# Antibody Fv designs against an Actinomycetota HEAT repeat protein

Target, a HEAT repeat protein from Actinomycetota (possibly one domain of it): MPDDIENLVRRLVGGDSTVAPELLDLAKTDNSPILLVAAALVAGAPGDLLTRATASAATTRDRQLVAIATAHLDGDEDRLDGFVRDHLAEHPDNVLVAWIAAQHIDPQR

Starting Fv, with heavy and light chains each numbered sequentially: VH: EVQLVESGGGLVQPGGSLRLSCAASGFTLRFYYVHWVRQAPGKGLEWVASILRYYGIISYADSVKGRFTISADTSKNTAYLQMNSLRAEDTAVYYCAREALLLFVPYDDDDESIYWGQGTLVTVSS VL: DIQMTQSPSSLSASVGDRVTITCRASQSVDIFVAWYQQKPGKAPKLLIYSTDNLDSGVPSRFSGSRSGTDFTLTISSLQPEDFATYYCQQFRKGSTFGQGTKVEIK

Computed backbone of the complex, before any changes:
Amino acid sequence: MPDDIENLVRRLVGGDSTVAPELLDLAKTDNSPILLVAAALVAGAPGDLLTRATASAATTRDRQLVAIATAHLDGDEDRLDGFVRDHLAEHPDNVLVAWIAAQHIDPQR
Amino acid sequence: EVQLVESGGGLVQPGGSLRLSCAASGFTLRFYYVHWVRQAPGKGLEWVASILRYYGIISYADSVKGRFTISADTSKNTAYLQMNSLRAEDTAVYYCAREALLLFVPYDDDDESIYWGQGTLVTVSS
Amino acid sequence: DIQMTQSPSSLSASVGDRVTITCRASQSVDIFVAWYQQKPGKAPKLLIYSTDNLDSGVPSRFSGSRSGTDFTLTISSLQPEDFATYYCQQFRKGSTFGQGTKVEIK
Repeated sequence: MPDDIENLVRRLVGGDSTVAPELLDLAKTDNSPILLVAAALVAGAPGDLLTRATASAATTRDRQLVAIATAHLDGDEDRLDGFVRDHLAEHPDNVLVAWIAAQHIDPQR
Repeated sequence: EVQLVESGGGLVQPGGSLRLSCAASGFTLRFYYVHWVRQAPGKGLEWVASILRYYGIISYADSVKGRFTISADTSKNTAYLQMNSLRAEDTAVYYCAREALLLFVPYDDDDESIYWGQGTLVTVSS
Repeated sequence: DIQMTQSPSSLSASVGDRVTITCRASQSVDIFVAWYQQKPGKAPKLLIYSTDNLDSGVPSRFSGSRSGTDFTLTISSLQPEDFATYYCQQFRKGSTFGQGTKVEIK
């Protein structure tokens, strides 16, 4: 269910790291771009998760999310800044992008 | 401690201009959304404008587009609202507020999701 | 801008009453609605964000819910300190407040 995935993602970004095993387990079979990006962020590596997310992203919002996550995990800070700026201007409600941005601009958090 | 102090309100004639300031302390302003929200006497709240300075993201309510400009000076840790072509309906108390980047997700018990200043009164009258 | 139609504009209630305030969004705002309390001469205070999450330190008698584009703030047992004006806010795209609900003592 999309609500289950979105709830797990909200708990993760709110500081509940205990959801990480469930996100990773769901990502084995579910191709939701939001889930796959969350799992890649939890794993700290893109693996095949971002490749699958790229293939399943059908909306501009989801394609931008995948590009942002990729730039973040690649350590490409200049590209990340541009992507985050463009995305948050139109999608300030994207919790994963906001989470990446918060970590990027205040890494000592 | 997080604090926001608005200043620059006053009496101004219709068609005039005024600049409001929101001096921030206890946090680095450029990393947070800063909002201007106004409230006409005896009326409800109206969002006016927002800025996230680090990314250069700015937005305005339709009622003020083209007349108001939100900005921030990182060296002074201060946000501004430049108000031009003022009208009687712009009369209000203007609040600035800081919102954490993640307002729409849960935070721990030790932080507030939003902080407000005390407000500054702008009166537009002949 | 997205419109938020809040009702009622005012109500009278007694301590202990259950109070319900509603907001209807003019289009989908997903879960991105907040509720504020404001007392005279004070800045607004956030009660609930993202439909149903209580802000830190907010009493559990406050709750929020959603049905489609209709959002509800409920106070399960009104206390003397709850007499105030309440606002909903959408924050999915820009921001829009409802016009407010004044809760008065009967």

All structures and binding changes described here were computed, and none was measured.

## 1. Heavy Y54 and V105

The first design changed heavy Y to I at position 54 and heavy V to M at position 105. Y54, in CDR-H2, hydrogen-bonded to target D81 and lay against target I105, while V105, in CDR-H3, only grazed target V13.

The design ranked far lower than the starting Fv, which remained the reference. No reliable pose emerged. Isoleucine cannot form tyrosine's side-chain hydrogen bond, a plausible cost, although the methionine may also have contributed.

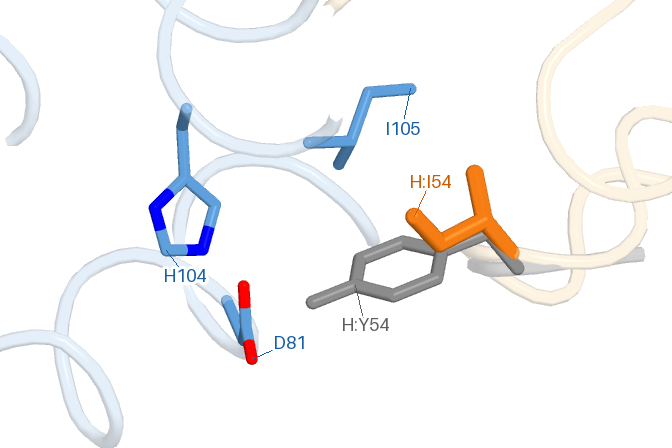
Heavy Y to I at position 54, laid onto the earlier pose near target D81, H104 and I105, with the old side chain gray, the new one orange and target residues blue. Each close-up shows one of several predicted models, with close polar atoms joined by dashes; the text counts only contacts that most of the models share.

## 2. Heavy Y54 and light F32

Heavy Y to Q at position 54 was paired with light F to N at position 32. The tyrosine contacted target D81 and I105, and the CDR-L1 phenylalanine rested on target D93.

Predicted affinity fell sharply, and the complex could not be modelled with confidence. Both new amides can hydrogen-bond, but neither offers the broad face of an aromatic ring. Losing either ring could have been responsible.

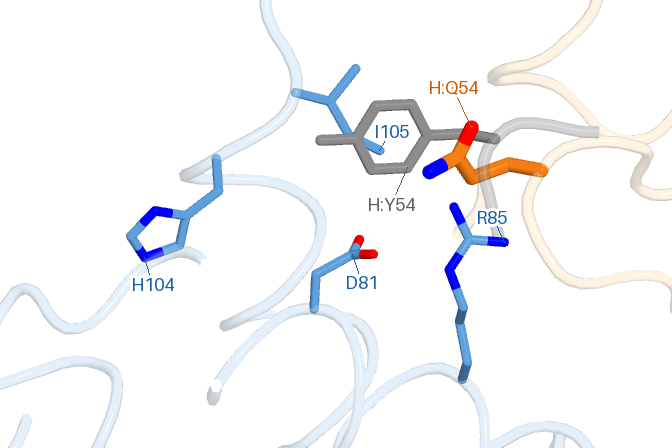
Heavy Y to Q at position 54, with target D81, R85, H104 and I105.

## 3. Heavy Y55 and I57

Two CDR-H2 residues changed: heavy Y to S at position 55 and heavy I to F at position 57. Y55 packed against target D81, V84, R85, A101 and I105, and I57 against target L88 and A89.

The pair was predicted to diminish binding greatly, and the pose became uncertain. Serine would leave most of the tyrosine's space empty, while phenylalanine might crowd the neighboring helix surface. The two effects could not be separated.

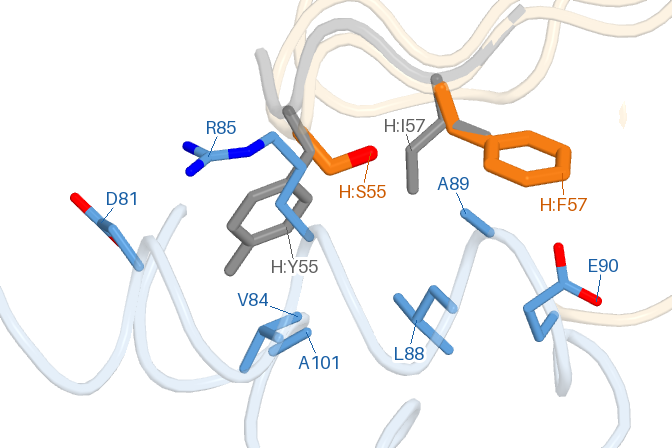
Heavy Y to S at position 55 and I to F at position 57, laid onto the earlier pose near target D81, V84, R85, L88 and A89.

## 4. Heavy L101

This design carried a single substitution, heavy L to D at position 101. The CDR-H3 leucine sat against target A101.

It ranked far below the reference and gave no dependable pose. Aspartate probably suited this spot poorly because burying a carboxylate is costly, and an alanine side chain offers nothing to compensate the charge.

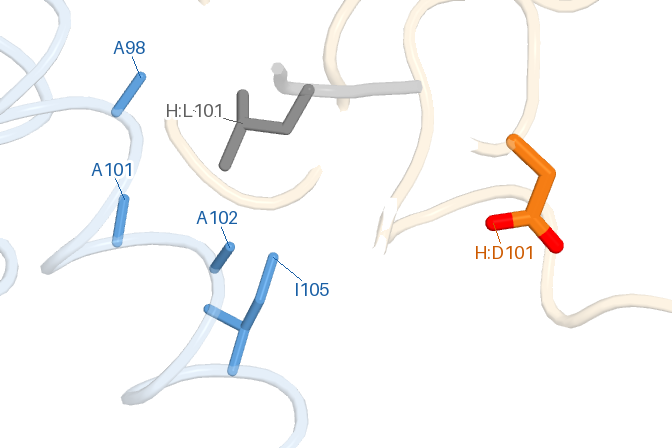
Heavy L to D at position 101, laid onto the earlier pose near target A98, A101, A102 and I105.

## 5. Heavy Y54 and L102

Heavy Y to D at position 54 came with heavy L to F at position 102. Y54 hydrogen-bonded to target D81 and touched target I105, while L102 lay on target A98 and W99.

These substitutions were expected to reduce affinity severely. No trustworthy pose was found. Aspartate would put a negative charge near target D81 and remove the ring, though this design alone could not rule out an effect of the bulkier F102.

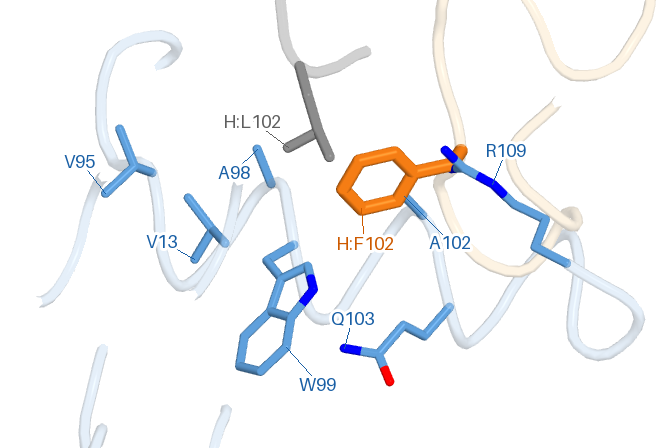
Heavy L to F at position 102, laid onto the earlier pose near target V95, A98, W99 and A102.

## 6. Heavy Y33 and L102

Heavy L to F at position 102 appeared again, now with heavy Y to F at position 33. L102 packed on target A98 and W99, and Y33, in CDR-H1, just reached target P92.

Predicted affinity was essentially unchanged, so the reference was kept. The pose shifted: F102 met target L88, A98 and A101, and F33 made no lasting contact. Heavy L101 gained target I105, and heavy V105 took over target A98 and W99. The hydrophobic loop apparently accommodated the ring by rearranging, which pointed to D54 as the likelier problem in design 5.

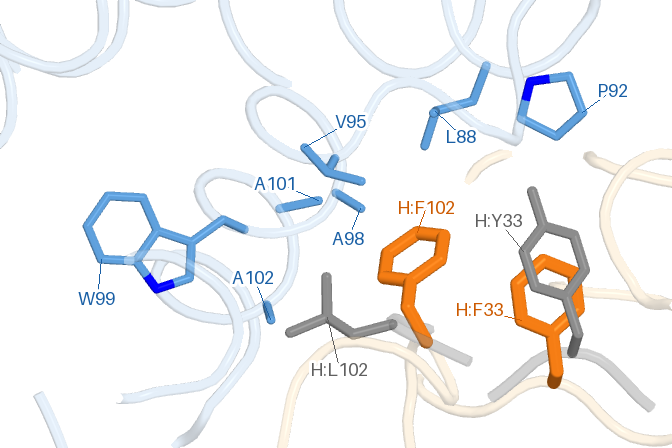
Heavy L to F at position 102 and Y to F at position 33, with target L88, P92, A98, W99 and A101.

## 7. Heavy F104

The only substitution was heavy F to S at position 104, a CDR-H3 residue with no consistent target contact.

The design ranked lower, and its placement on the target was uncertain. Direct contacts did not explain this. The phenylalanine may have supported the shape of the loop.

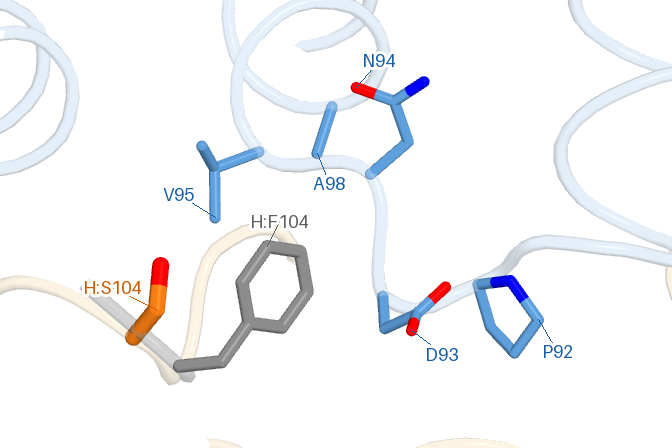
Heavy F to S at position 104, with target P92, D93, V95 and A98.

## 8. Heavy Y55

Heavy Y to L at position 55 was tested alone. The tyrosine lay among target D81, V84, R85, A101 and I105.

Predicted affinity dropped steeply, with no credible pose. Hydrophobicity alone seemed insufficient here: leucine lacks the reach, flat ring and hydroxyl that suit tyrosine to this partly charged, partly nonpolar site.

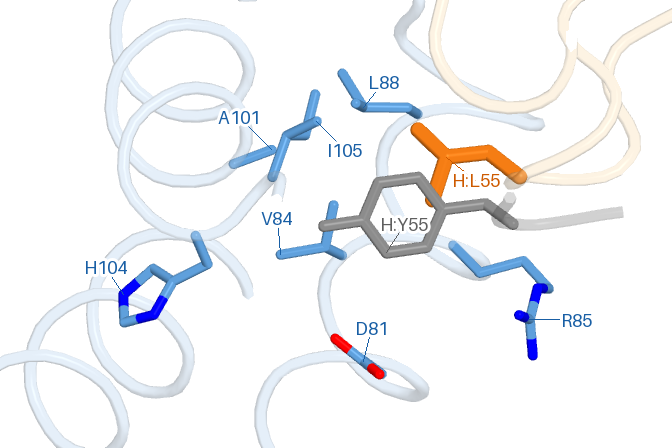
Heavy Y to L at position 55, with target D81, V84, R85, A101 and I105.

## 9. Heavy P106

This design changed heavy P to L at position 106. The proline, in CDR-H3, had no stable contact with the target.

The substitution was predicted to boost binding, and the design became the reference. L106 only brushed target R109, which seemed too little to explain the gain. Removing proline's backbone constraint may have let the loop settle more favorably.

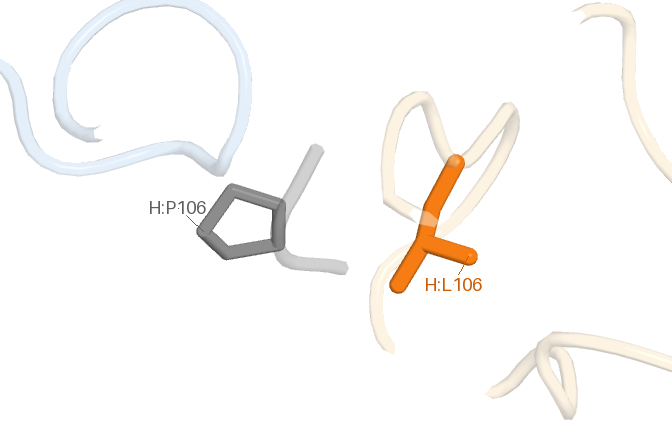
Heavy P to L at position 106, with the old binder laid onto the new pose and no target residue close enough to be drawn.

## 10. Light R92 and G94

Light R to S at position 92 was combined with light G to K at position 94, both in CDR-L3. R92 packed against target D93 and formed a salt bridge with it, whereas G94 made no regular contact.

The design ranked much lower than the reference and lacked a convincing pose. Loss of the salt bridge was a likely cause, and a positive charge further along the loop did not make up for it. Replacing glycine could also have strained the backbone.

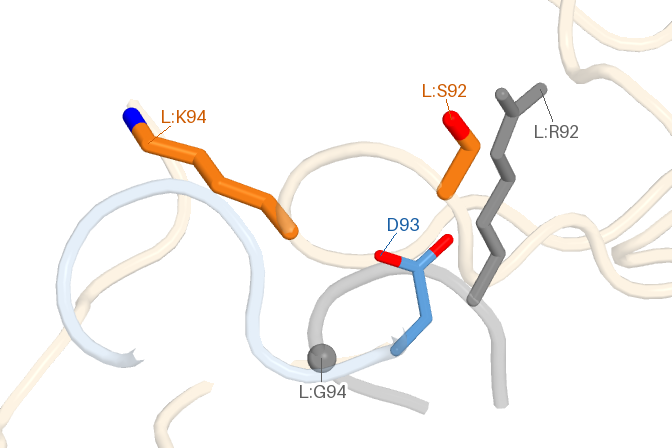
Light R to S at position 92 and G to K at position 94, with target D93.

## 11. Heavy L101 and Y107

The substitutions were heavy L to W at position 101 and heavy Y to S at position 107. L101 rested on target A101, and Y107, also in CDR-H3, had no persistent contact.

Predicted affinity fell. W101 spread across target L88, A101, A102 and I105, while S107 stayed clear of the target. Wider contact therefore did not guarantee a better design. The large indole may have fitted awkwardly, or the serine may have altered the loop.

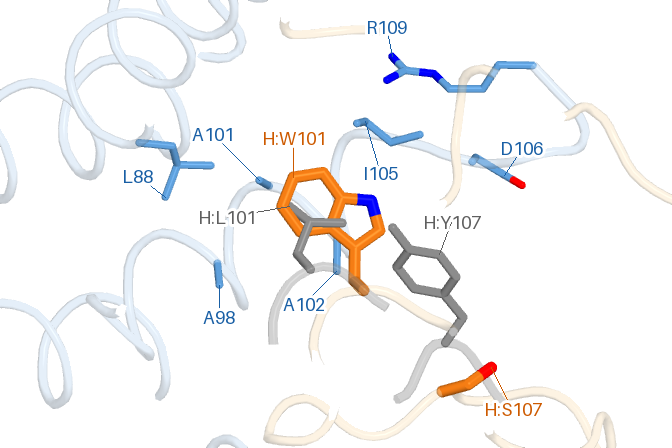
Heavy L to W at position 101 and Y to S at position 107, with target L88, A101, A102 and I105.

## 12. Heavy Y54 and I57

Heavy Y to M at position 54 accompanied heavy I to L at position 57. In the reference, Y54 packed on target D81 and I105 and hydrogen-bonded to the aspartate. I57 touched target L88 and A89.

A large loss of binding was predicted, and no pose could be trusted. Methionine has neither a ring nor a hydroxyl, so it was a likelier cause than the conservative change at 57, though neither was isolated.

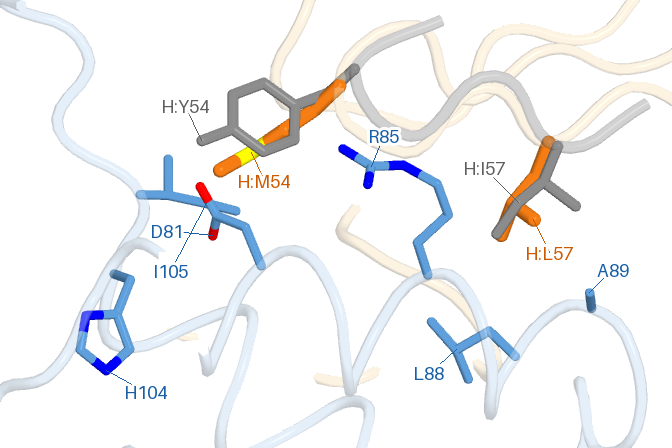
Heavy Y to M at position 54 and I to L at position 57, with target D81, R85, L88, A89 and I105.

## 13. Heavy Y54 and Y107

This design changed heavy Y to L at both positions 54 and 107. Y54 engaged target D81 and I105, while Y107 had no steady partner on the target.

It ranked far lower, without a well-defined pose. Every design lacking Y54 had now fared this way, suggesting a need for its ring and hydroxyl, although each had carried a second substitution.

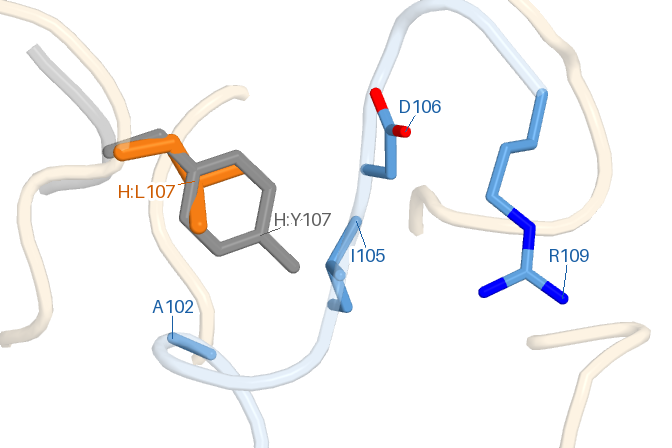
Heavy Y to L at position 107, with target A102, I105, D106 and R109.

## 14. Heavy Y107 and light N53

Heavy Y to V at position 107 was paired with light N to L at position 53. Y107 made no sustained contact, and N53, in CDR-L2, hydrogen-bonded to target R10.

The combination was expected to reduce affinity greatly. V107 skimmed target W99 and R109, and L53 kept only a faint contact with target R10. Trading a hydrogen-bond partner of arginine for a nonpolar group probably hurt, but the valine could have shared responsibility.

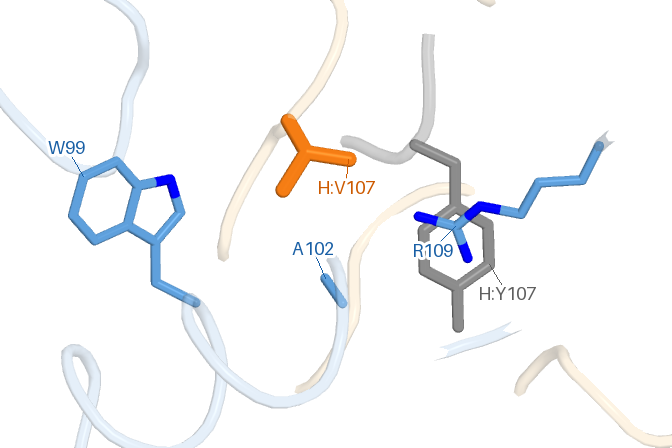
Heavy Y to V at position 107, with the old binder laid onto the new pose, near target W99, A102 and R109.

## 15. Heavy I57 and V105

Heavy I to V at position 57 came with heavy V to L at position 105. I57 lay against target L88 and A89, and V105 was at the edge of contact with target V13 and V95.

Predicted affinity rose, and this design became the reference, with heavy L106 retained. V57 kept target L88 and A89 and added R85, while L105 packed on target V13, G14 and V95. Heavy Y55 also gained a hydrogen bond to the backbone of target A101. The longer leucine may have filled a nonpolar gap, and the smaller valine may have let CDR-H2 sit closer. Neither was tested alone.

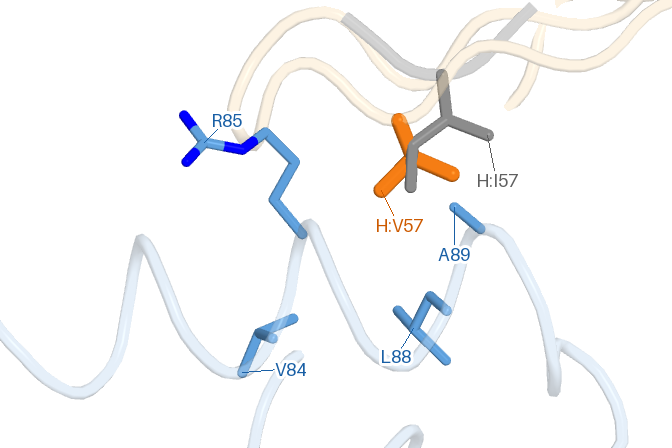
Heavy I to V at position 57, with target V84, R85, L88 and A89.

## 16. Heavy Y55

The single substitution was heavy Y to H at position 55. Besides packing on target D81, V84, R85, A101 and I105, the tyrosine now hydrogen-bonded to the backbone of target A101.

Histidine was predicted to diminish binding drastically, and the pose was unresolved. It is aromatic and can hydrogen-bond but, like serine and leucine, is shorter than tyrosine. The site probably required the full reach of the phenol group.

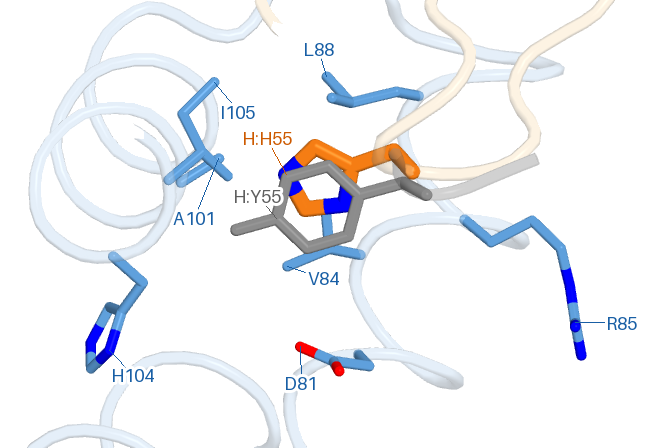
Heavy Y to H at position 55, laid onto the earlier pose near target D81, V84, R85, A101 and I105.

## 17. Heavy F31 and Y107

Heavy F to L at position 31 was combined with heavy Y to K at position 107. In the reference, F31 of CDR-H1 packed on target I105 and D106, and Y107 had come to rest on target G14.

The design ranked higher and became the reference. L31 contacted target I105 and P107, while K107 made no stable contact. Heavy R30 gained hydrogen bonds to the backbone of target P107 and R109, and heavy Y54 gained one to the backbone of target D106. Heavy Y55 lost its contact with target I105. The smaller leucine may have let the target's C-terminal loop approach more closely, though the lysine's share was unknown.

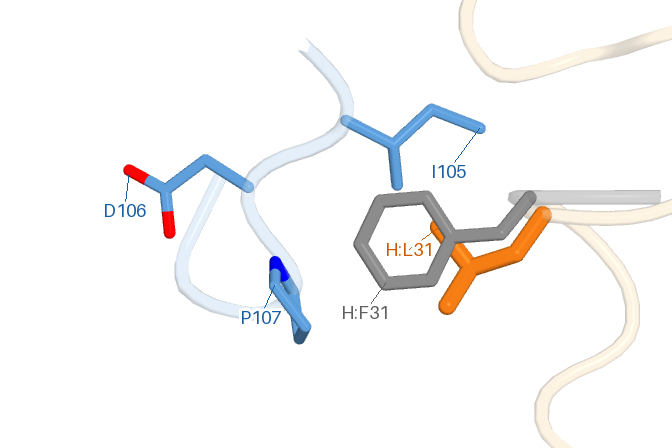
Heavy F to L at position 31, with target I105, D106 and P107.

## The best design

Design 17 was the best overall and ranked far higher than the starting Fv, with a confidently predicted interface. Its substitutions were all in the heavy chain: F to L at position 31, I to V at position 57, V to L at position 105, P to L at position 106 and Y to K at position 107.

Final sequence: VH: EVQLVESGGGLVQPGGSLRLSCAASGFTLRLYYVHWVRQAPGKGLEWVASILRYYGVISYADSVKGRFTISADTSKNTAYLQMNSLRAEDTAVYYCAREALLLFLLKDDDDESIYWGQGTLVTVSS VL: DIQMTQSPSSLSASVGDRVTITCRASQSVDIFVAWYQQKPGKAPKLLIYSTDNLDSGVPSRFSGSRSGTDFTLTISSLQPEDFATYYCQQFRKGSTFGQGTKVEIK

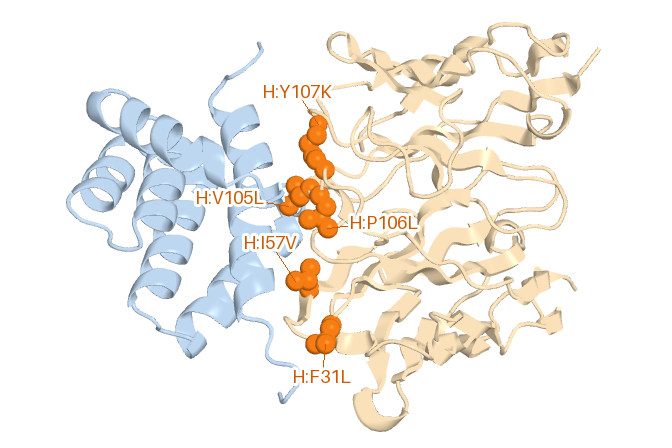
The whole final complex, with the target pale blue, the binder pale orange and side chains that differ from the start as orange spheres.

## What the predictions favored

The predictions favored tyrosine at heavy 54 and 55, with the firmer evidence at 55, where single substitutions were tested. In the final model, Y55 packed on target D81, V84 and A101 and hydrogen-bonded to the backbone of that alanine. Y54 lay against target I105 and R109, with hydrogen bonds to target R109 and the backbone of target H104 and D106. Heavy R30 and L31 also engaged this C-terminal stretch.

Moderately sized aliphatic residues suited the target's helices. Heavy V57 met target R85 and L88, while heavy L101, L102 and L105 together covered target V13, V95, A98, W99, A101 and A102. Leucine was preferred to proline at heavy 106, and F104 was worth keeping despite its lack of steady contact.

On the light chain, the predictions supported keeping R92 for its salt bridge to target D93, F32 for packing on the same residue, and a hydrogen-bonding side chain at 53, although each was changed only as part of a pair. Light D30 and I31 also met target R10 in the final model.

The changes to avoid were replacing either CDR-H2 tyrosine, placing a negative charge at heavy 101, and removing polar partners of the target's charged residues. Larger aromatic side chains at heavy 101 or 102 brought no predicted gain in the combinations tried.